The target is a transcriptional repressor from Bacillota.

Target sequence: MVSQNLAAVLSAHGVRPTQQRIAVYDYLLTHHTHPSADTIYNALSKKYPVFSRTTIYNSLNTLVQARLIRTVNISPEEQRFDGNVCDHGHFRCAACGEIFDFAVDPAVLHSLCPAGFQGEQGDLFFTGYCPQCLSLSCEETAG

Starting binder sequence: QNYDYFVSFKVRFKGKRYLLFIYVFRDKNGKEKRLYKIYSDDGKRLLKEFYAEDDKGLALALQ

Modelled complex:
Amino acid sequence: MVSQNLAAVLSAHGVRPTQQRIAVYDYLLTHHTHPSADTIYNALSKKYPVFSRTTIYNSLNTLVQARLIRTVNISPEEQRFDGNVCDHGHFRCAACGEIFDFAVDPAVLHSLCPAGFQGEQGDLFFTGYCPQCLSLSCEETAG
Amino acid sequence: QNYDYFVSFKVRFKGKRYLLFIYVFRDKNGKEKRLYKIYSDDGKRLLKEFYAEDDKGLALALQ
């Protein structure tokens, strides 16, 4: 059922729906954790031991090029992936490290792209403390 | 390096693609400052890094 629907989605975007491409796409649609390529590989290799790191990385690149998924560029060294291809904001908690999505008006985000440059993808990032970590720090008195 | 927020863009300029980071912060006088980091498209190679108050120098940095 789900695999049939995902194969049709891949085909509609010009992507041949191989088992590894469907598995990677399905993982990102069902896990909103902004995983790295290694995280995806480690999760999928448990179910599909034949999948190599190279196969997973190539599948991710194919899906990004087809605009079925997008990258989340936290830093040059830390590339993550997101099944939500709409531009939106990300908030990283400095205490727990969790990344939260938030909505950003696309026009506002686009206005932040430097003039003369053609923006193809944008991200807005904040760093701070999430509500859970703030409630824990509220238990620490002035110190 | 403390910043208030940053934006990143995958951009095209003069036919080439880049990964651009713009870190926005305030200096000791409360004046808004920016740190620009320009990487190759794959993010593996830092091409330019500089502080500025606005985007005006960005195109020159990529000449």

All structures and binding effects here are computed predictions that would need testing by experiment.

## Trial 1

Would K10->Y and G43->R be a step backward for the starting binder?

Prediction: No, a step forward. On the binder's first strand, Y10 keeps the backbone hydrogen bonds to target E120 and Q121, while also resting against Q121 and hydrogen bonding to N73. In a loop, R43 reaches where glycine cannot, bonding to the target's P76 backbone and meeting Q79. Either substitution could be responsible. Both are carried forward into the reference, the best design so far.

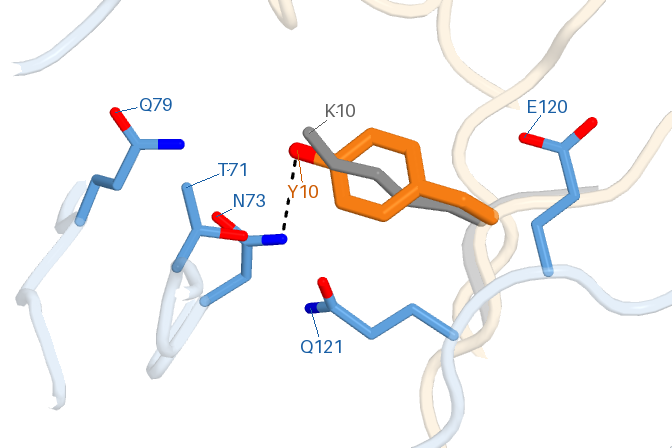
K10->Y, with the old side chain gray, the new one orange, and target T71, N73, Q79, E120 and Q121 blue. Dashes in these pictures mark polar contacts in a single prediction; the text counts only contacts that most of the models share.

## Trial 2

Could Q1->E, F21->W and I22->A cost the binder some of its grip?

Prediction: No, the grip stays about as before. On the second strand, W21 covers target N73, S75 and P76 as phenylalanine does, adding a hydrogen bond to the N73 backbone. The small A22 loses target P114, and position 1 stays outside the interface. Gains and losses may cancel. The reference is unchanged.

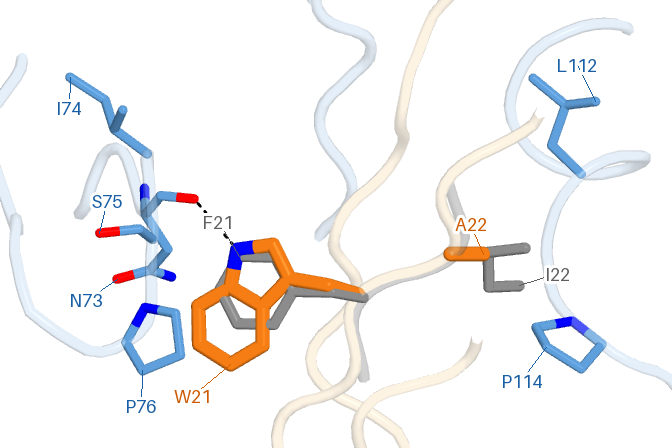
F21->W and I22->A, with target N73, S75, P76 and P114.

## Trial 3

Do F6->D, Y10->Q and D55->Y raise, lower or preserve binding?

Prediction: They lower it. On the first strand, D6 still pairs with target F125 but loses I74, plausibly because a short, charged side chain suits that hydrophobic patch poorly. Q10 hydrogen bonds to target T71 instead of N73, and Y55, in the helix, loses target P114. The blame cannot be divided, and none is kept.

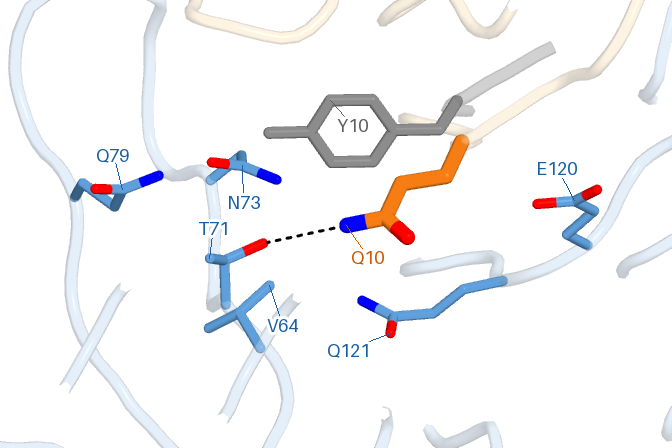
Y10->Q, with target T71, N73, E120 and Q121.

## Trial 4

In which direction do Y3->F, V7->D and V11->L push binding?

Prediction: Downward. On the first strand, V7 lies against target L112 and L124, whereas D7 retains only L112. A charge beside these leucines is the likeliest cause. L11 adds target P114 to its F117 contact, and loop position 3 loses only a glancing touch on target T127. The reference stands.

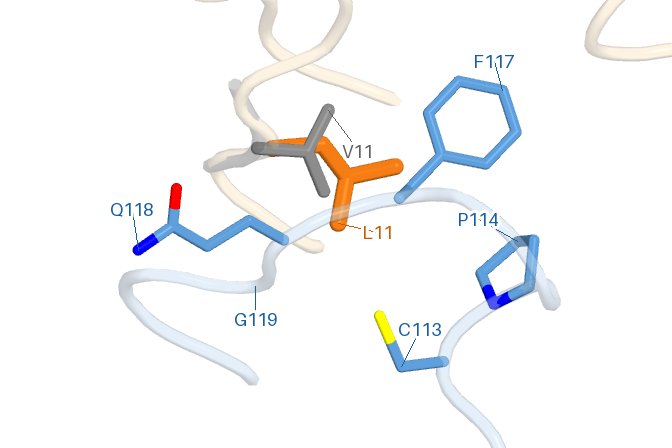
V11->L, with target C113, P114 and F117.

## Trial 5

Gain, loss or no change from S8->T, Y36->F and A52->G?

Prediction: Essentially no change. T8 keeps the first strand's backbone bond to target D123 and, with an extra methyl group, meets F125. Hydrogen bonds also appear from binder Y10 to target T71 and from binder D55 to the target's A115 backbone, without evident benefit. Positions 36 and 52 lie off the interface. None is kept.

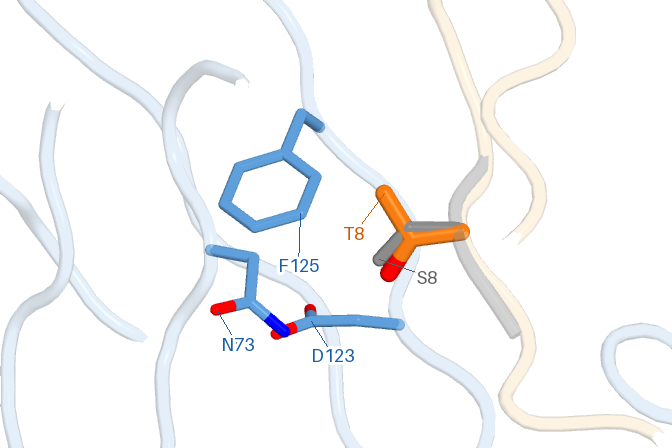
S8->T, with target N73, D123 and F125.

## Trial 6

Would R17->K and A59->R set this binder back?

Prediction: No, it is more like standing still. On the second strand, K17 preserves the positive charge and the salt bridge to target E120. In the helix, R59 leans on target F117, which alanine only grazes, but the pair brings no clear advantage. The reference stays.

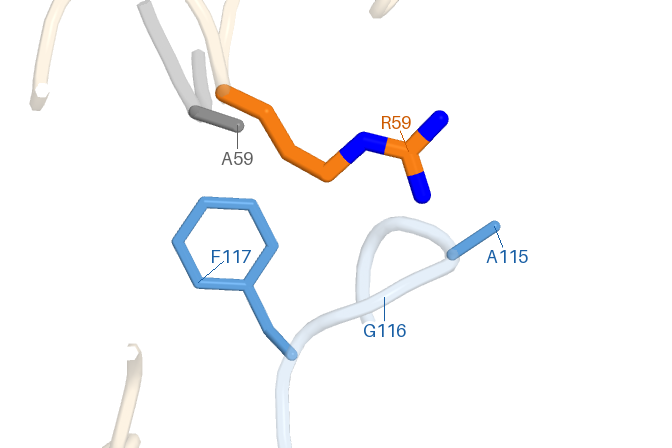
A59->R, with target A115, G116 and F117.

## Trial 7

Could F9->L, L20->M and F21->H weaken the binder's hold?

Prediction: Yes, the hold loosens. F9, on the first strand, spans target L109, L112, C113 and G122, while the smaller leucine reaches only C113. H21 keeps target N73 but loses S75 and P76. M20 adds target F117, although binder I22 and D55 slip off target P114. Replacing the phenylalanines probably costs too much hydrophobic contact. The set is discarded.

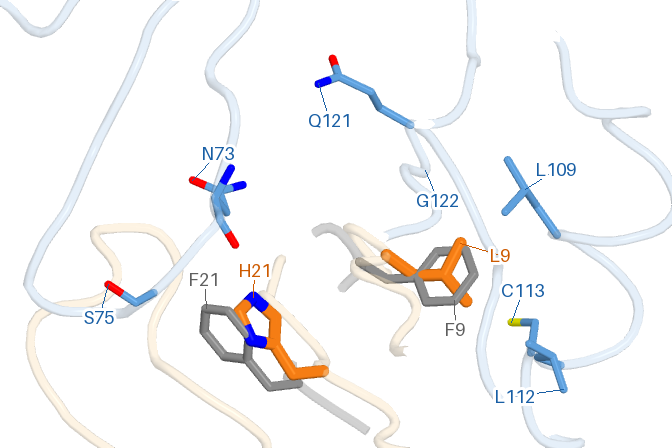
F9->L and F21->H, with target N73, S75, L109, L112 and C113.

## Trial 8

Is binding raised, lowered or preserved by L58->M and L62->M?

Prediction: Preserved. In the binder's helix, M58 still touches target P114 and F117, and M62 still touches F117. This patch seems to accept either of these similarly sized hydrophobic side chains. The reference keeps its leucines.

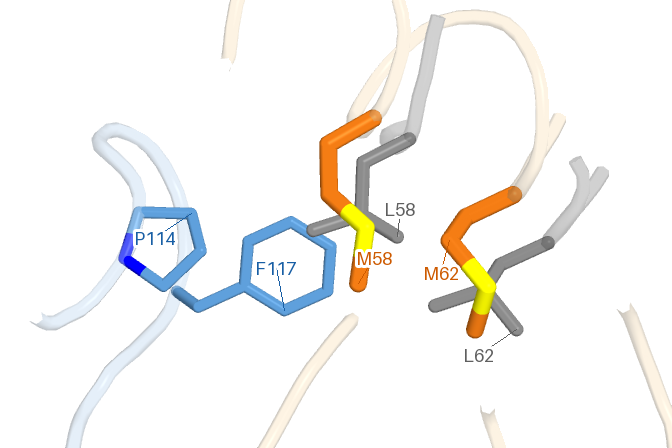
L58->M and L62->M, with target P114 and F117.

## Trial 9

Which way do D4->E, F21->G and Y39->F move binding?

Prediction: Sharply downward. Glycine removes the ring that covers target N73, S75 and P76, and binder Y10 loses its bond to N73, though binder R43 gains contacts there. E4 still skims target F126, and F39 still meets target P76. F21->G is therefore the main suspect, since glycine leaves a gap and may also destabilize the strand. None is kept.

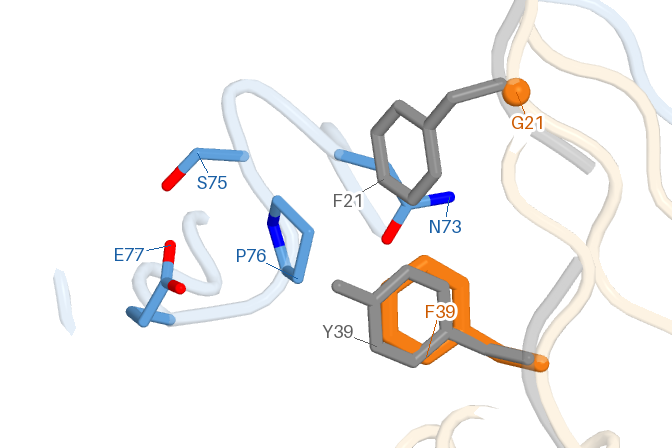
F21->G and Y39->F, with target N73, S75, P76 and E77.

## Trial 10

Do S8->T, R17->K and L35->H bring a gain, a loss or no change?

Prediction: A gain. T8 adds contact with target F125, K17 maintains the salt bridge to target E120, and position 35, on the third strand, remains off the interface. Binder Y10 and D55 gain hydrogen bonds to target T71 and the A115 backbone, respectively. The same new contacts appear without benefit in trial 5, so they do not fully explain this result. All three substitutions enter the reference.

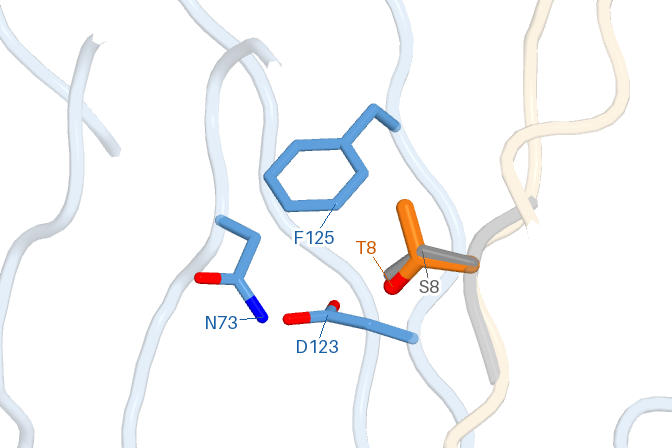
S8->T, with target N73, D123 and F125.

## Trial 11

Would Y10->R, R12->K and A59->R be a step backward?

Prediction: Yes, binding worsens. R10 keeps the hydrogen bond to target T71 but loses the one to N73. Further along the first strand, K12 keeps its backbone bond to target Q118 but, despite its charge, loses both packing and salt bridge with E120. R59 touches target F117, as alanine does in this reference. The strand substitutions are the likelier cause. None is kept.

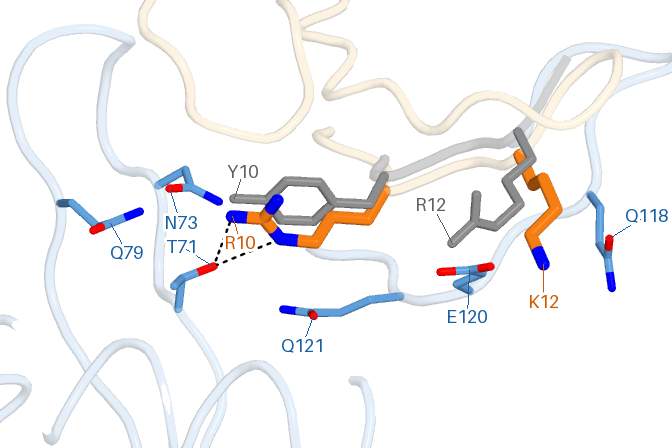
Y10->R and R12->K, with target T71, N73, Q118 and E120.

## Trial 12

Could K17->G and Y39->F cost the binder some grip?

Prediction: No, the grip is much the same. G17 gives up the salt bridge to target E120, which thus appears dispensable, at least while binder R12 supplies its own. On the third strand, F39 meets target P76 without tyrosine's hydroxyl. That tolerance supports F21->G as the main problem in trial 9. The reference is unchanged.

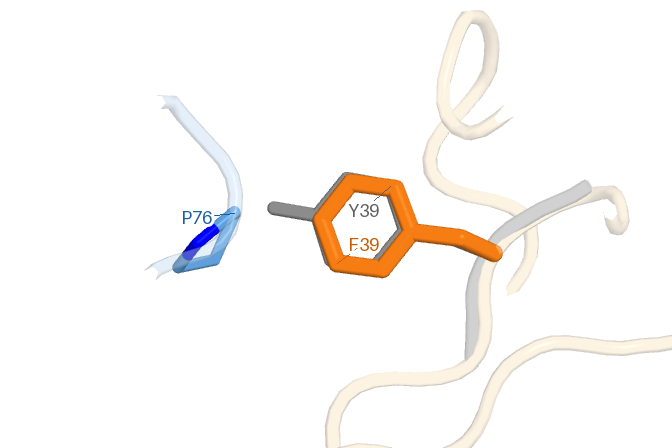
Y39->F, with target P76.

## Trial 13

Do V7->R, T8->H and F9->M raise, lower or preserve binding?

Prediction: They lower it greatly. R7 hydrogen bonds to the target's L112 backbone but loses L124, and M9 retains only target C113, losing L109, L112 and G122. H8 gains contacts with target N73 and D123, while binder L19, I22 and D55 lose interactions. New polar contacts seem a poor trade for hydrophobic packing at positions 7 and 9. The reference stands.

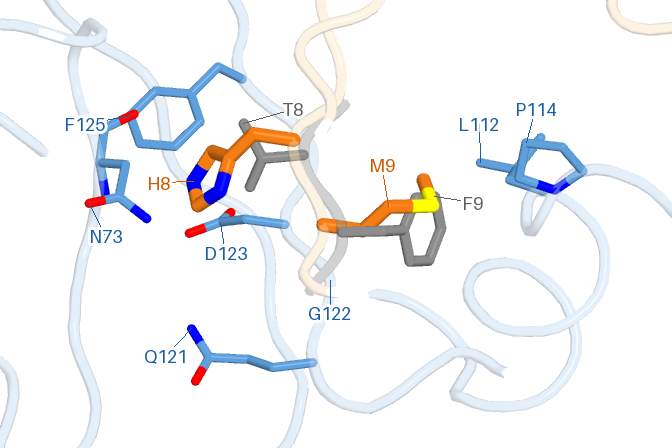
T8->H and F9->M, with target N73, L112, G122, D123 and F125.

## Trial 14

In which direction do Q1->S, R12->L and F13->Y push binding?

Prediction: Nowhere much; it stays put. L12 keeps the backbone bond to target Q118 and exchanges the E120 contacts for packing against Q118. Y13 meets target F117 as phenylalanine does, and position 1 remains uninvolved. The R12 salt bridge looks replaceable, which shifts suspicion in trial 11 toward Y10->R. None is kept.

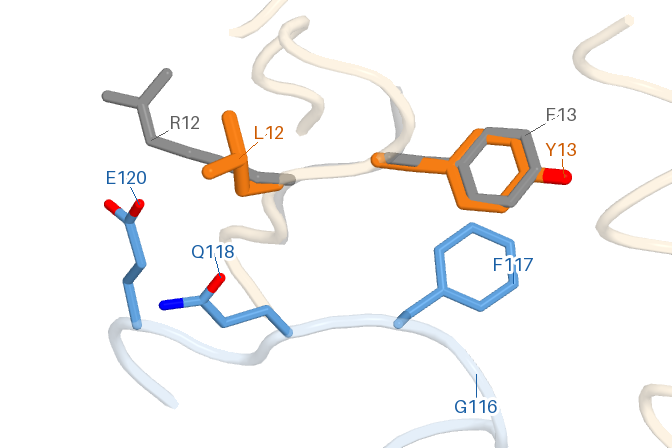
R12->L and F13->Y, with target F117, Q118 and E120.

## Trial 15

Gain, loss or no change from F9->Y, F21->V and R43->E?

Prediction: Loss. Y9 adds hydrogen bonds to the target backbone at L109 and C113, but V21 no longer reaches target N73, S75 or P76. E43 trades target P76 and Q79 for a bond to T71, while binder Y10 loses its bonds to target T71, N73 and Q121. Disruption around positions 21 and 43 may outweigh anything Y9 offers. The set is discarded.

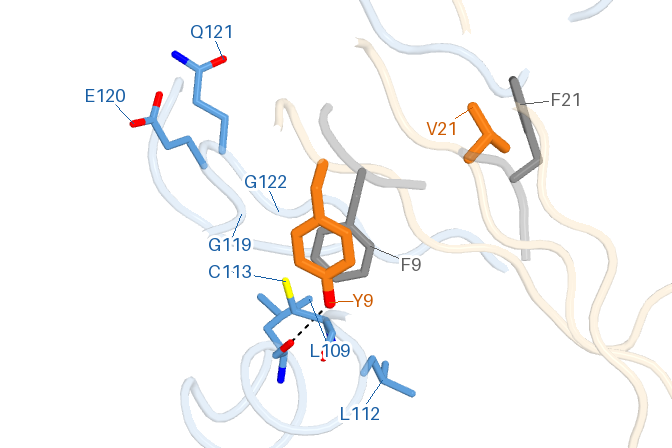
F9->Y and F21->V, with target L109, L112, C113 and G122.

## Trial 16

Would D4->F, Y5->H and V7->A set the binder back?

Prediction: Yes, binding weakens. Early in the first strand, F4 gains a backbone bond to target T127. However, H5 keeps target F126 while losing L124, and A7 loses target L112 and only brushes D123 and L124. The smaller side chains probably cover the target's leucines too poorly. The reference stays.

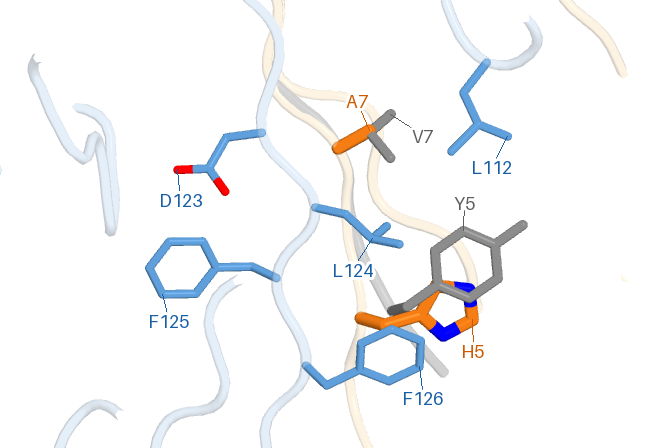
Y5->H and V7->A, with target L112, L124 and F126.

## Trial 17

Could T8->S and Y10->K loosen the binder's grip?

Prediction: Yes, the grip loosens. Both restore starting residues, and backbone pairing survives. S8 loses target F125, and K10 bonds to target T71 but not N73. Binder R12 also loses its packing against target E120, and binder K17 its salt bridge. Side chains appear to matter here beyond the backbone pairing, though their effects are not separated. Neither is kept.

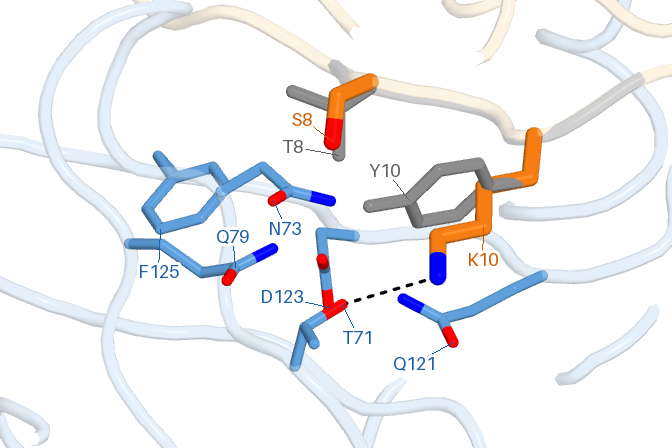
Y10->K and T8->S, with target T71, N73, D123 and F125.

## Trial 18

Is binding raised, lowered or preserved by I38->V, G57->A and A59->R?

Prediction: Raised. R59 stays against target F117 and adds a hydrogen bond to the A115 backbone, absent in trials 6 and 11. Binder F13 gains target G116, while some contacts with target E120 and N73 fade. V38 and A57 make no lasting target contact, but alanine favors a helix more than glycine does and may help position R59. Since A59->R also appears in sets that bring no improvement, it cannot take sole credit. All three enter the reference.

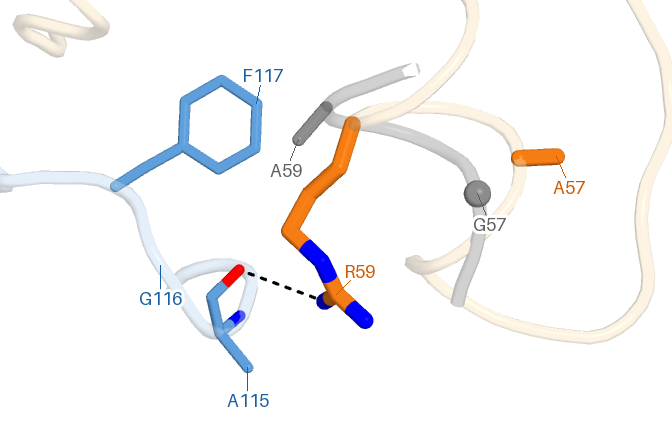
A59->R and G57->A, with target A115, G116 and F117.

## Trial 19

Which way do T8->S, Y10->K and R59->V push binding?

Prediction: Steeply downward. S8 again loses target F125, despite an added bond to D123, and K10 loses target N73. The short V59 gives up the bond to target A115 and scarcely reaches F117. The predicted drop exceeds that in trial 17, suggesting that position 59 contributes, although the references differ. None is kept.

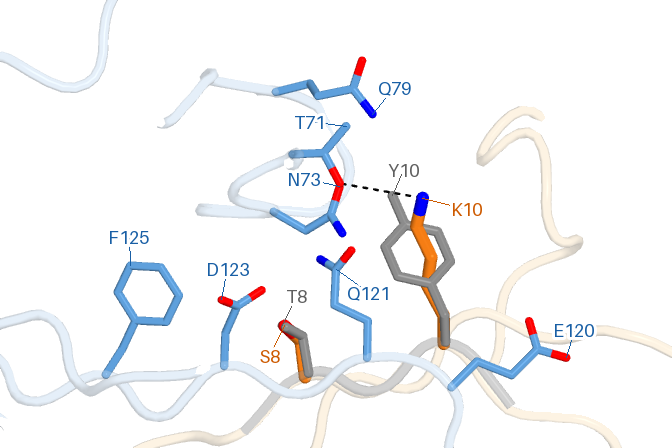
Y10->K and T8->S, with target T71, N73, Q121, D123 and F125.

## The resulting design

The best design is the reference from trial 18, predicted to bind far better than the start. It carries S8->T, K10->Y, R17->K, L35->H, I38->V, G43->R, G57->A and A59->R.

Final binder sequence: QNYDYFVTFYVRFKGKKYLLFIYVFRDKNGKEKRHYKVYSDDRKRLLKEFYAEDDKALRLALQ

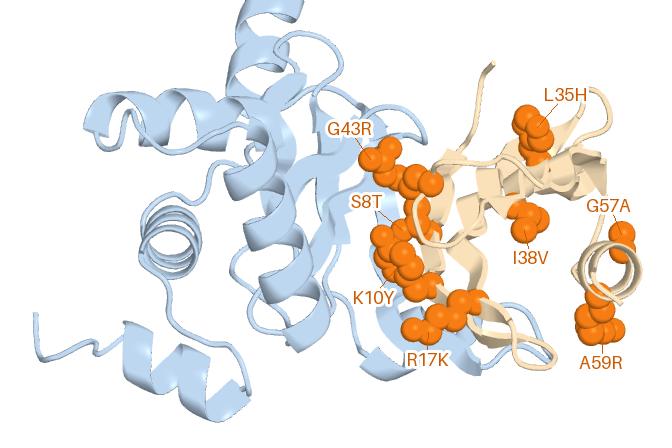
The whole final complex, with the target pale blue, the binder pale orange and side chains that differ from the start as orange spheres.

## What does this target want from a binder?

The predictions favor a binder strand that pairs backbone to backbone with target Q118 through F125 and covers the hydrophobic surface alongside. That means aromatic binder residues at 5 and 6, valine at 7 against target L112 and L124, and phenylalanine at 9 against target L109, L112 and C113. They also favor threonine at 8 together with tyrosine at 10, which hydrogen bonds to target T71 and N73.

Beyond that strand, the predictions favor a large aromatic residue, phenylalanine or tryptophan, at binder position 21 over target N73, S75 and P76. Target P114 and F117 suit hydrophobic partners, including leucine or methionine at binder 58 and 62. Arginines at binder 43 and 59, long enough to reach the target backbone, accompany predicted gains, while either salt bridge to target E120 appears expendable.

Because the substitutions come in groups, these preferences are inferences. The predictions argue most consistently against charged or very small residues at binder position 7, leucine or methionine at 9, glutamine, arginine or lysine at 10, and smaller side chains at 21.